Tuning a minibinder against a bacterial SRPBCC family protein

Our target was a bacterial SRPBCC family protein, with this sequence: MLVTVTTELPCTVELAGDVVRSSRLLVHVYWPLLVFRPVDPPELPVTWRVEDYLVTMRLLGLVPLGRQTISISFPTTTPDRLLLRDNGSGQLLRRWDHLITIEPGSRPGRTRYTDRIDVEAGRFTVVAWAFAHMLYRWRQRRWRHLAARDFAPISAPRRDGPTGTGTSPTGRT

We began with this 80-residue minibinder: QEFSDSQLELIFEVLFAAFAAFWALEKEDYKRRKERRAKDDDDDDDDDEEIDSEFRIMKYVYRVAADILRDRRERERERQ

Structure prediction before any mutation:
Amino acid sequence: MLVTVTTELPCTVELAGDVVRSSRLLVHVYWPLLVFRPVDPPELPVTWRVEDYLVTMRLLGLVPLGRQTISISFPTTTPDRLLLRDNGSGQLLRRWDHLITIEPGSRPGRTRYTDRIDVEAGRFTVVAWAFAHMLYRWRQRRWRHLAARDFAPISAPRRDGPTGTGTSPTGRT
Amino acid sequence: QEFSDSQLELIFEVLFAAFAAFWALEKEDYKRRKERRAKDDDDDDDDDEEIDSEFRIMKYVYRVAADILRDRRERERERQ
């Protein structure tokens, strides 16, 4: 069964295309609906490579969902369209084929972001499909929140580095 | 190995509770955004509201999941 959800991000296509390759981004945007722990390799790479990554998942950090394989690839892109695929599979979810599409948004400095998921879970496919609708709307909400802050929460380990890198537009007290 | 019937029941109970919590908060957030647009509010409070909505959604979903797990533990103890 297919799920397709689309949002617009307050960031450039170039920035979205760079950060989508970050493993920290994946872990952040699923949190806390799905909490991941790496198994093999024992640590996720900073930047995704064309490899398989074995993880465990917990629903809301509470309910074990078993092991999942994250299978990264980068389908052929054009200058206006960047693709990342996670052809996921696991114990509960036989197929969780996820395609990310990143394209120019409504105006310069905006990005159209699309999640497309083809899910198969045998007799539970309809339930998995409904979960995907919630999960990827949550994930896109977290993406918008990150983009509005220039991805500061997942930036390299200089959390309180010098001011003068790109400014956050939000007024936090 | 496949999940037991008991494990699947727990997963579905938590999942359906999470769905109910998520959609209840999404309806409320949608109503607030619709009312705000009608007022033509143009400052960056929308970003702070988005953050607050995210925390409210997750707190509610977490409480529902924790309650389900507590109730299952209580039922299991009563059978022993």

Every structure and every change in binding here was predicted by a computational model, and none was observed in an experiment.

The first variant changed F to D at position 16, in the binder's first helix. It outperformed the starting design in silico and became the incumbent, our best design so far. Neither side chain made lasting contact with the target, so the contacts left the gain unexplained.

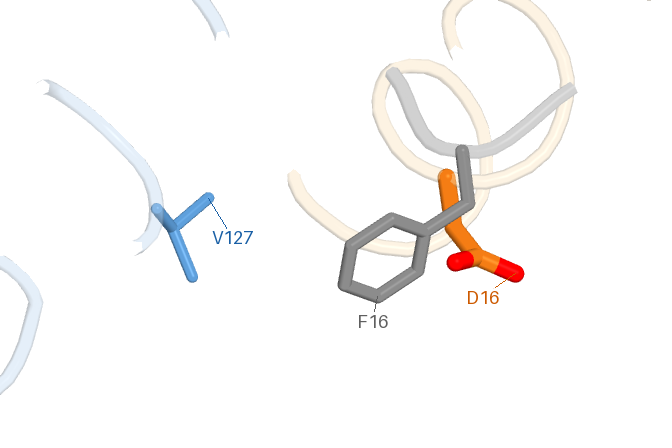
F to D at position 16 near target V127, with the old side chain gray, the new one orange and the target blue. In every panel, a dashed line is a polar contact in that particular model; the text follows the consensus of the predictions, so the two can differ.

Next came Q to E at position 1, F to Y at 3, E to D at 50 and I to Y at 51. The calculation disfavored the set. In the binder's opening loop, Y3 added hydrogen bonds to the backbone of target L65 and G66. In the second helix, however, positions 50 and 54 lost salt bridges to target R144 and R142. Those losses may have outweighed the new bonds, though no mutation was tested alone.

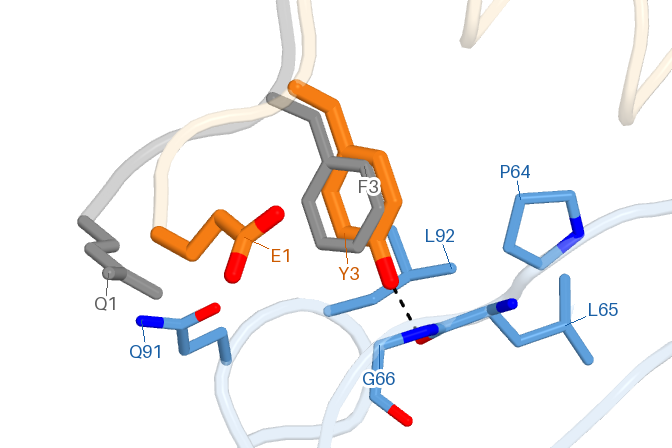
F to Y at position 3 and Q to E at position 1, with target L65, G66, Q91 and L92.

Changing F to M at position 19, in the first helix, was expected to help, and the mutation was kept. Phenylalanine had rested on target A130 alone, whereas methionine also reached F131 and M134. Its flexible chain probably fitted this hydrophobic helix face better than a rigid ring. Binder S53 also gained a hydrogen bond to target R141.

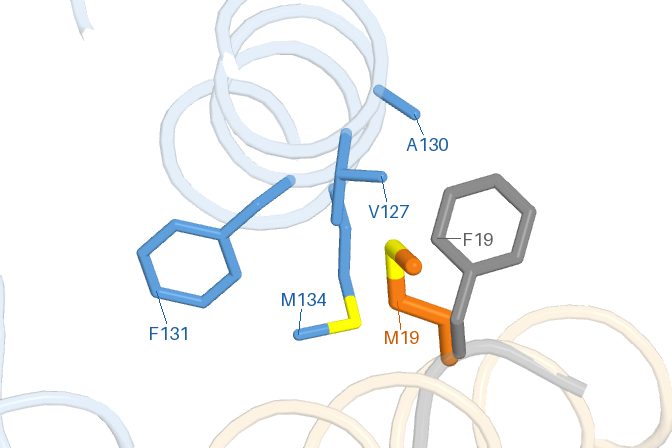
F to M at position 19, with target A130, F131 and M134.

R to Y at position 72, late in the second helix, made no appreciable predicted difference, and the incumbent stayed. Neither residue engaged the target consistently.

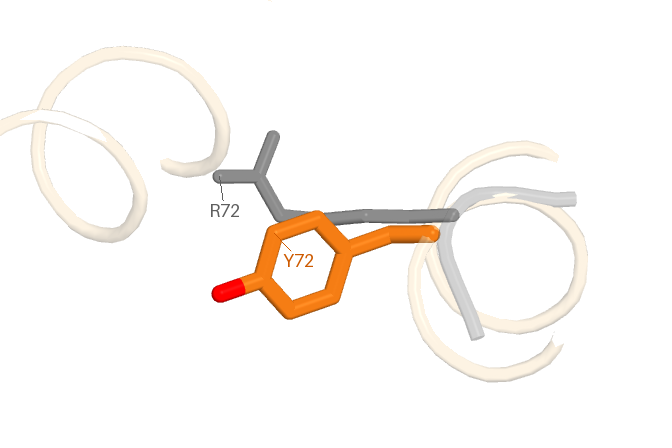
R to Y at position 72, with no target residue close enough to draw.

A variant with V to A at position 61, also in the second helix, underperformed in silico. Alanine still met target L60, but binder M58 lost target L33, and binder W23 lost target H133. Valine's extra bulk may have supported the surrounding packing.

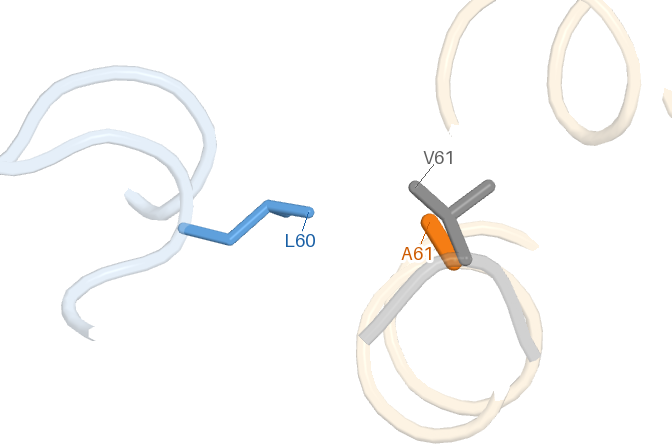
V to A at position 61, beside target L60.

In the first helix, L to A at position 8 was expected to hurt. Leucine had only grazed target L92, R123 and F124; alanine settled against F124, and binder D5 gained a salt bridge to target R123. Yet binder L10 and W23 parted from target V63 and H133, so the cost may have been paid elsewhere along the helix.

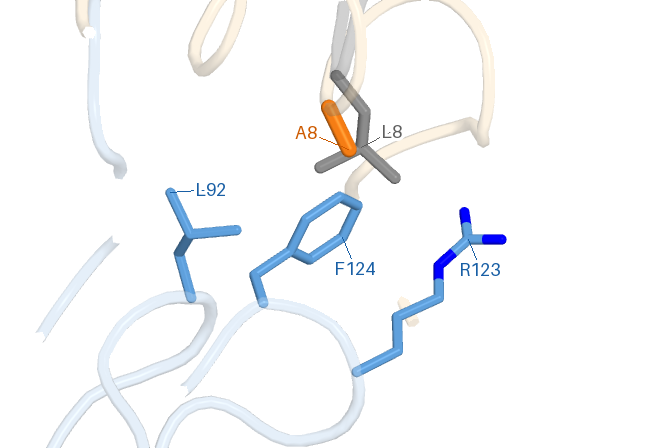
L to A at position 8, with target L92, R123 and F124.

With E to D at position 54, the calculation was indifferent, and glutamate stayed. The shorter acid still lay against target W138, but traded a salt bridge to R142 and a hydrogen bond to H145 for a salt bridge to R141. One arginine partner apparently served about as well as the other.

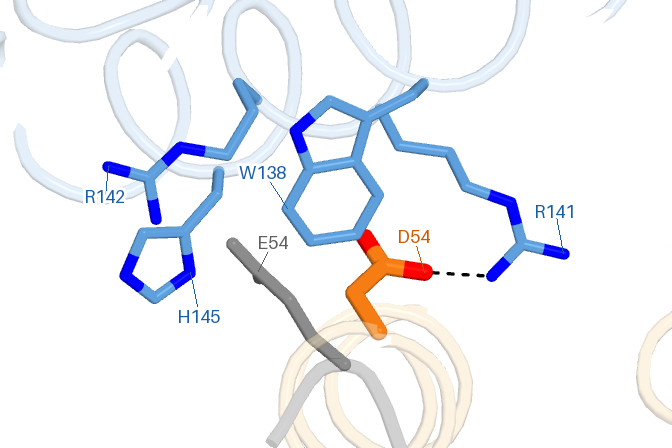
E to D at position 54, with target W138, R141, R142 and H145.

D to I at position 48, in the second helix, came out about level in silico and was not adopted. Acidic or hydrophobic, the side chain found no regular partner on the target.

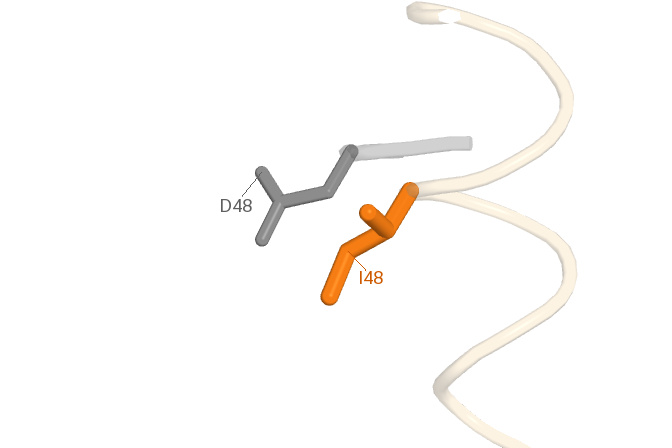
D to I at position 48, with no target residue within drawing range.

Then came F to M at position 22, in the first helix, which the calculation disfavored. Methionine kept the contacts with target M134 and W138 and added L33. But binder M19 lost target M134, and binder W23 lost target H133 and R137. The ring may have held its neighbors in place, a reminder to look beyond the mutated residue.

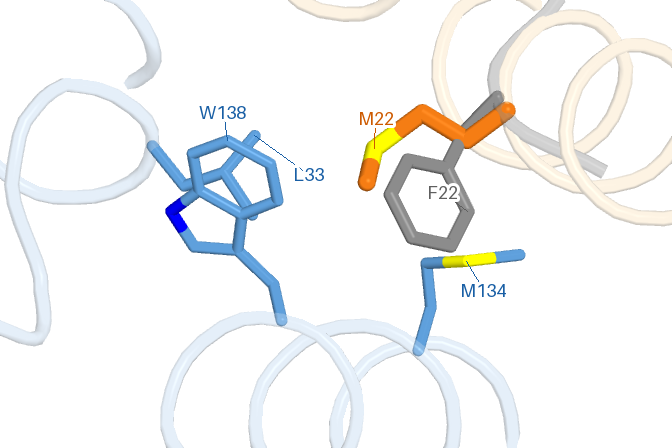
F to M at position 22, with target L33, M134 and W138.

Another variant combined E to H at position 26, I to V at 57, V to I at 64 and L to F at 69. The calculation favored it, and all four mutations entered the incumbent. The binder shifted on the target. In its second helix, position 69 left target L62 and V63 for V127, position 64 found a partner in target W129, and V57 brushed target H133 and R137. In the first helix, position 26 gave up its salt bridge to target R141, while binder E54 gained one to target R137. Larger hydrophobic side chains plausibly suited the V127 and W129 surface, but the credit belonged to the whole set.

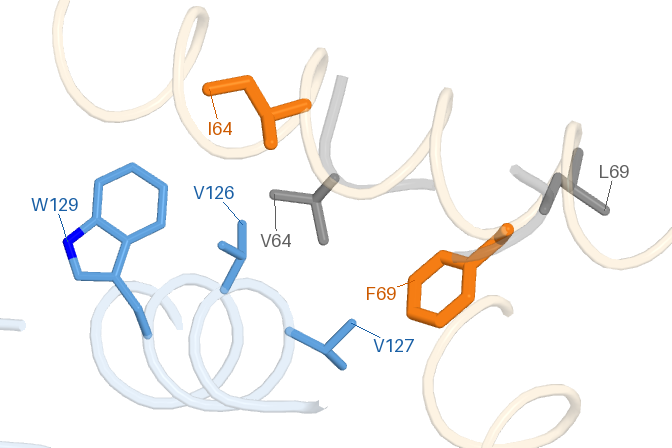
L to F at position 69 and V to I at position 64, with target V126, V127 and W129 and the old binder overlaid on the new pose.

V to L at position 14, M to K at 19, L to W at 25 and M to D at 58 were together expected to hurt badly. The model could not place this binder reliably, leaving only the old contacts to guide us. Binder V14 had nestled among target L59, L60 and V63, binder L25 had leaned on target W138 and R141, and both methionines had touched target M134. Burying charges and crowding occupied sites were both possible causes.

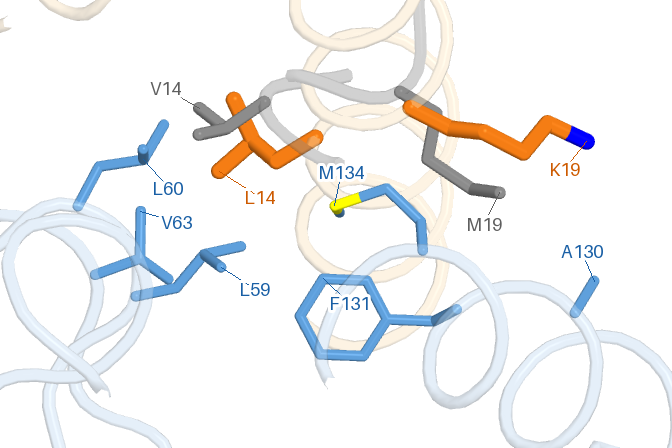
V to L at position 14 and M to K at position 19, with target L59, L60, V63, A130 and M134.

The next variant carried F to S at position 3, L to M at 10, E to R at 54 and F to H at 69. It underperformed severely in silico, with no trustworthy bound arrangement. Binder F3 had covered target L65 and L92, while binder L10 and F69 had met target V63 and V127. Polar replacements for the phenylalanines probably suited those greasy surfaces poorly, and binder R54 may have repelled target R137.

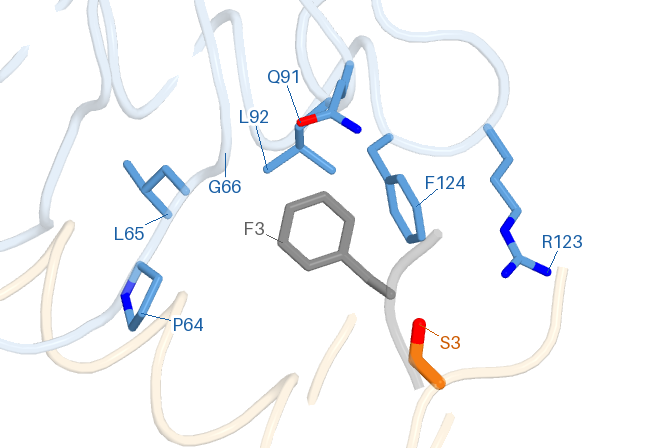
F to S at position 3, overlaid on the earlier pose, with target L65, Q91 and L92.

I to L at position 11, in the first helix, was disfavored by the calculation. The side chain moved from target V63 and L65 to L92 and F124, and the binder shifted. Despite some new packing, binder F3, L10 and F12 lost target L65, V63 and V127, respectively. Isoleucine's branching near the backbone seemed to keep this helix seated on the target strand.

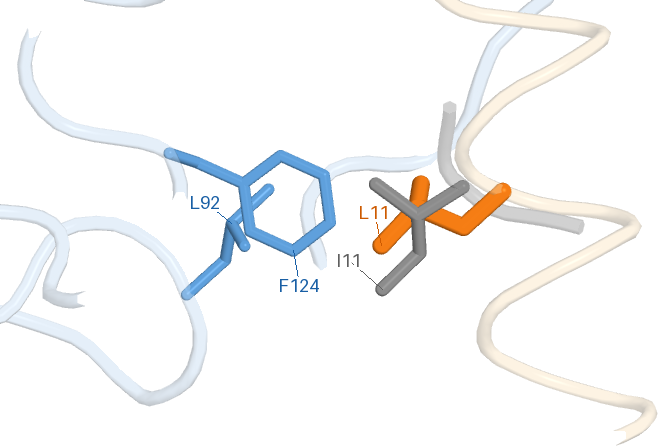
I to L at position 11, with target L92 and F124 and the old binder overlaid on the new pose.

Then came E to Y at position 2, A to W at 18, L to Y at 25 and H to E at 26, a set the calculation strongly disfavored. No dependable complex emerged. Binder A18 had sat just within reach of target L60 and M134, so tryptophan may have lacked room, though its effect could not be separated from the others.

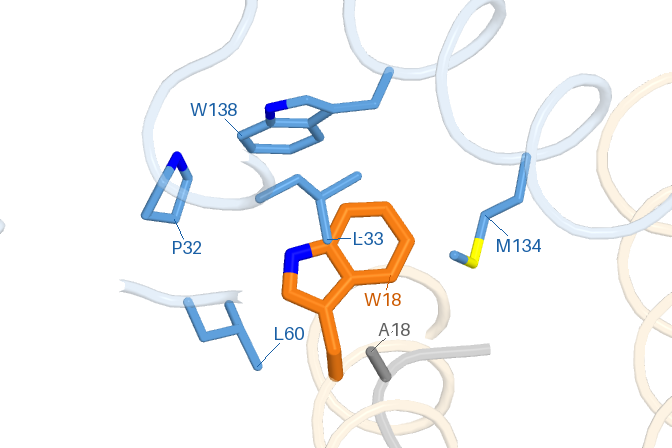
A to W at position 18, with target L33, L60, M134 and W138.

F to M at position 12, D to A at 43, E to D at 54 and V to P at 61 were jointly expected to hurt greatly. The contacts did not explain it: binder M12 kept target F124 and V127, binder D54 kept the salt bridge to target R137, and binder P61 kept target W129, A130 and H133. Proline lacks the backbone hydrogen that a helix needs, making it a suspect, though an unproven one.

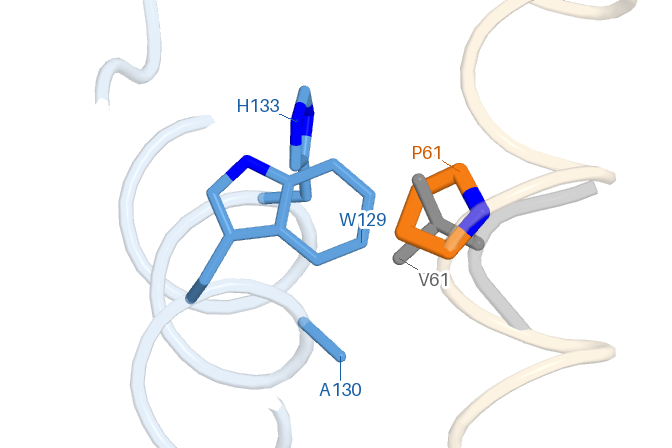
V to P at position 61, with target W129, A130 and H133.

The best design therefore carried D16, M19, H26, V57, I64 and F69, and it far outperformed the start in silico. Its sequence was: QEFSDSQLELIFEVLDAAMAAFWALHKEDYKRRKERRAKDDDDDDDDDEEIDSEFRVMKYVYRIAADIFRDRRERERERQ

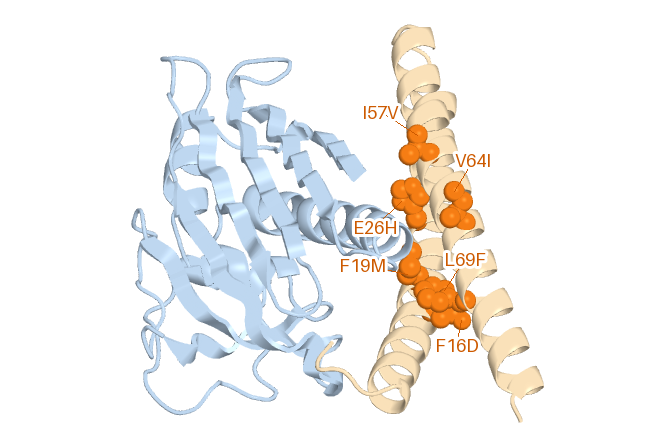
The final complex, with the target pale blue, the binder pale orange and the side chains that differ from the start as orange spheres.

So what did this target want? The predictions favored a broad, closely fitted hydrophobic face. Binder F3, L10, I11 and V14 covered the patch around target V63 and L65, while binder L8, F12, L15, M19 and F22 followed the target from F124 to W138. Single mutations supported leucine at 8, isoleucine at 11, flexible methionine at 19, an aromatic ring at 22 and, outside the contacts, aspartate over phenylalanine at 16.

On the second helix, the favored design set hydrophobic M58, V61, I64 and F69 along the target helix from V127 to M134, with an acid at 54 facing target R137. The predictions argued against trimming 8 or 61 to alanine. Less certainly, because those mutations came in groups, they also disfavored polar or charged residues on the hydrophobic face, bulk at 18 and proline within the helix.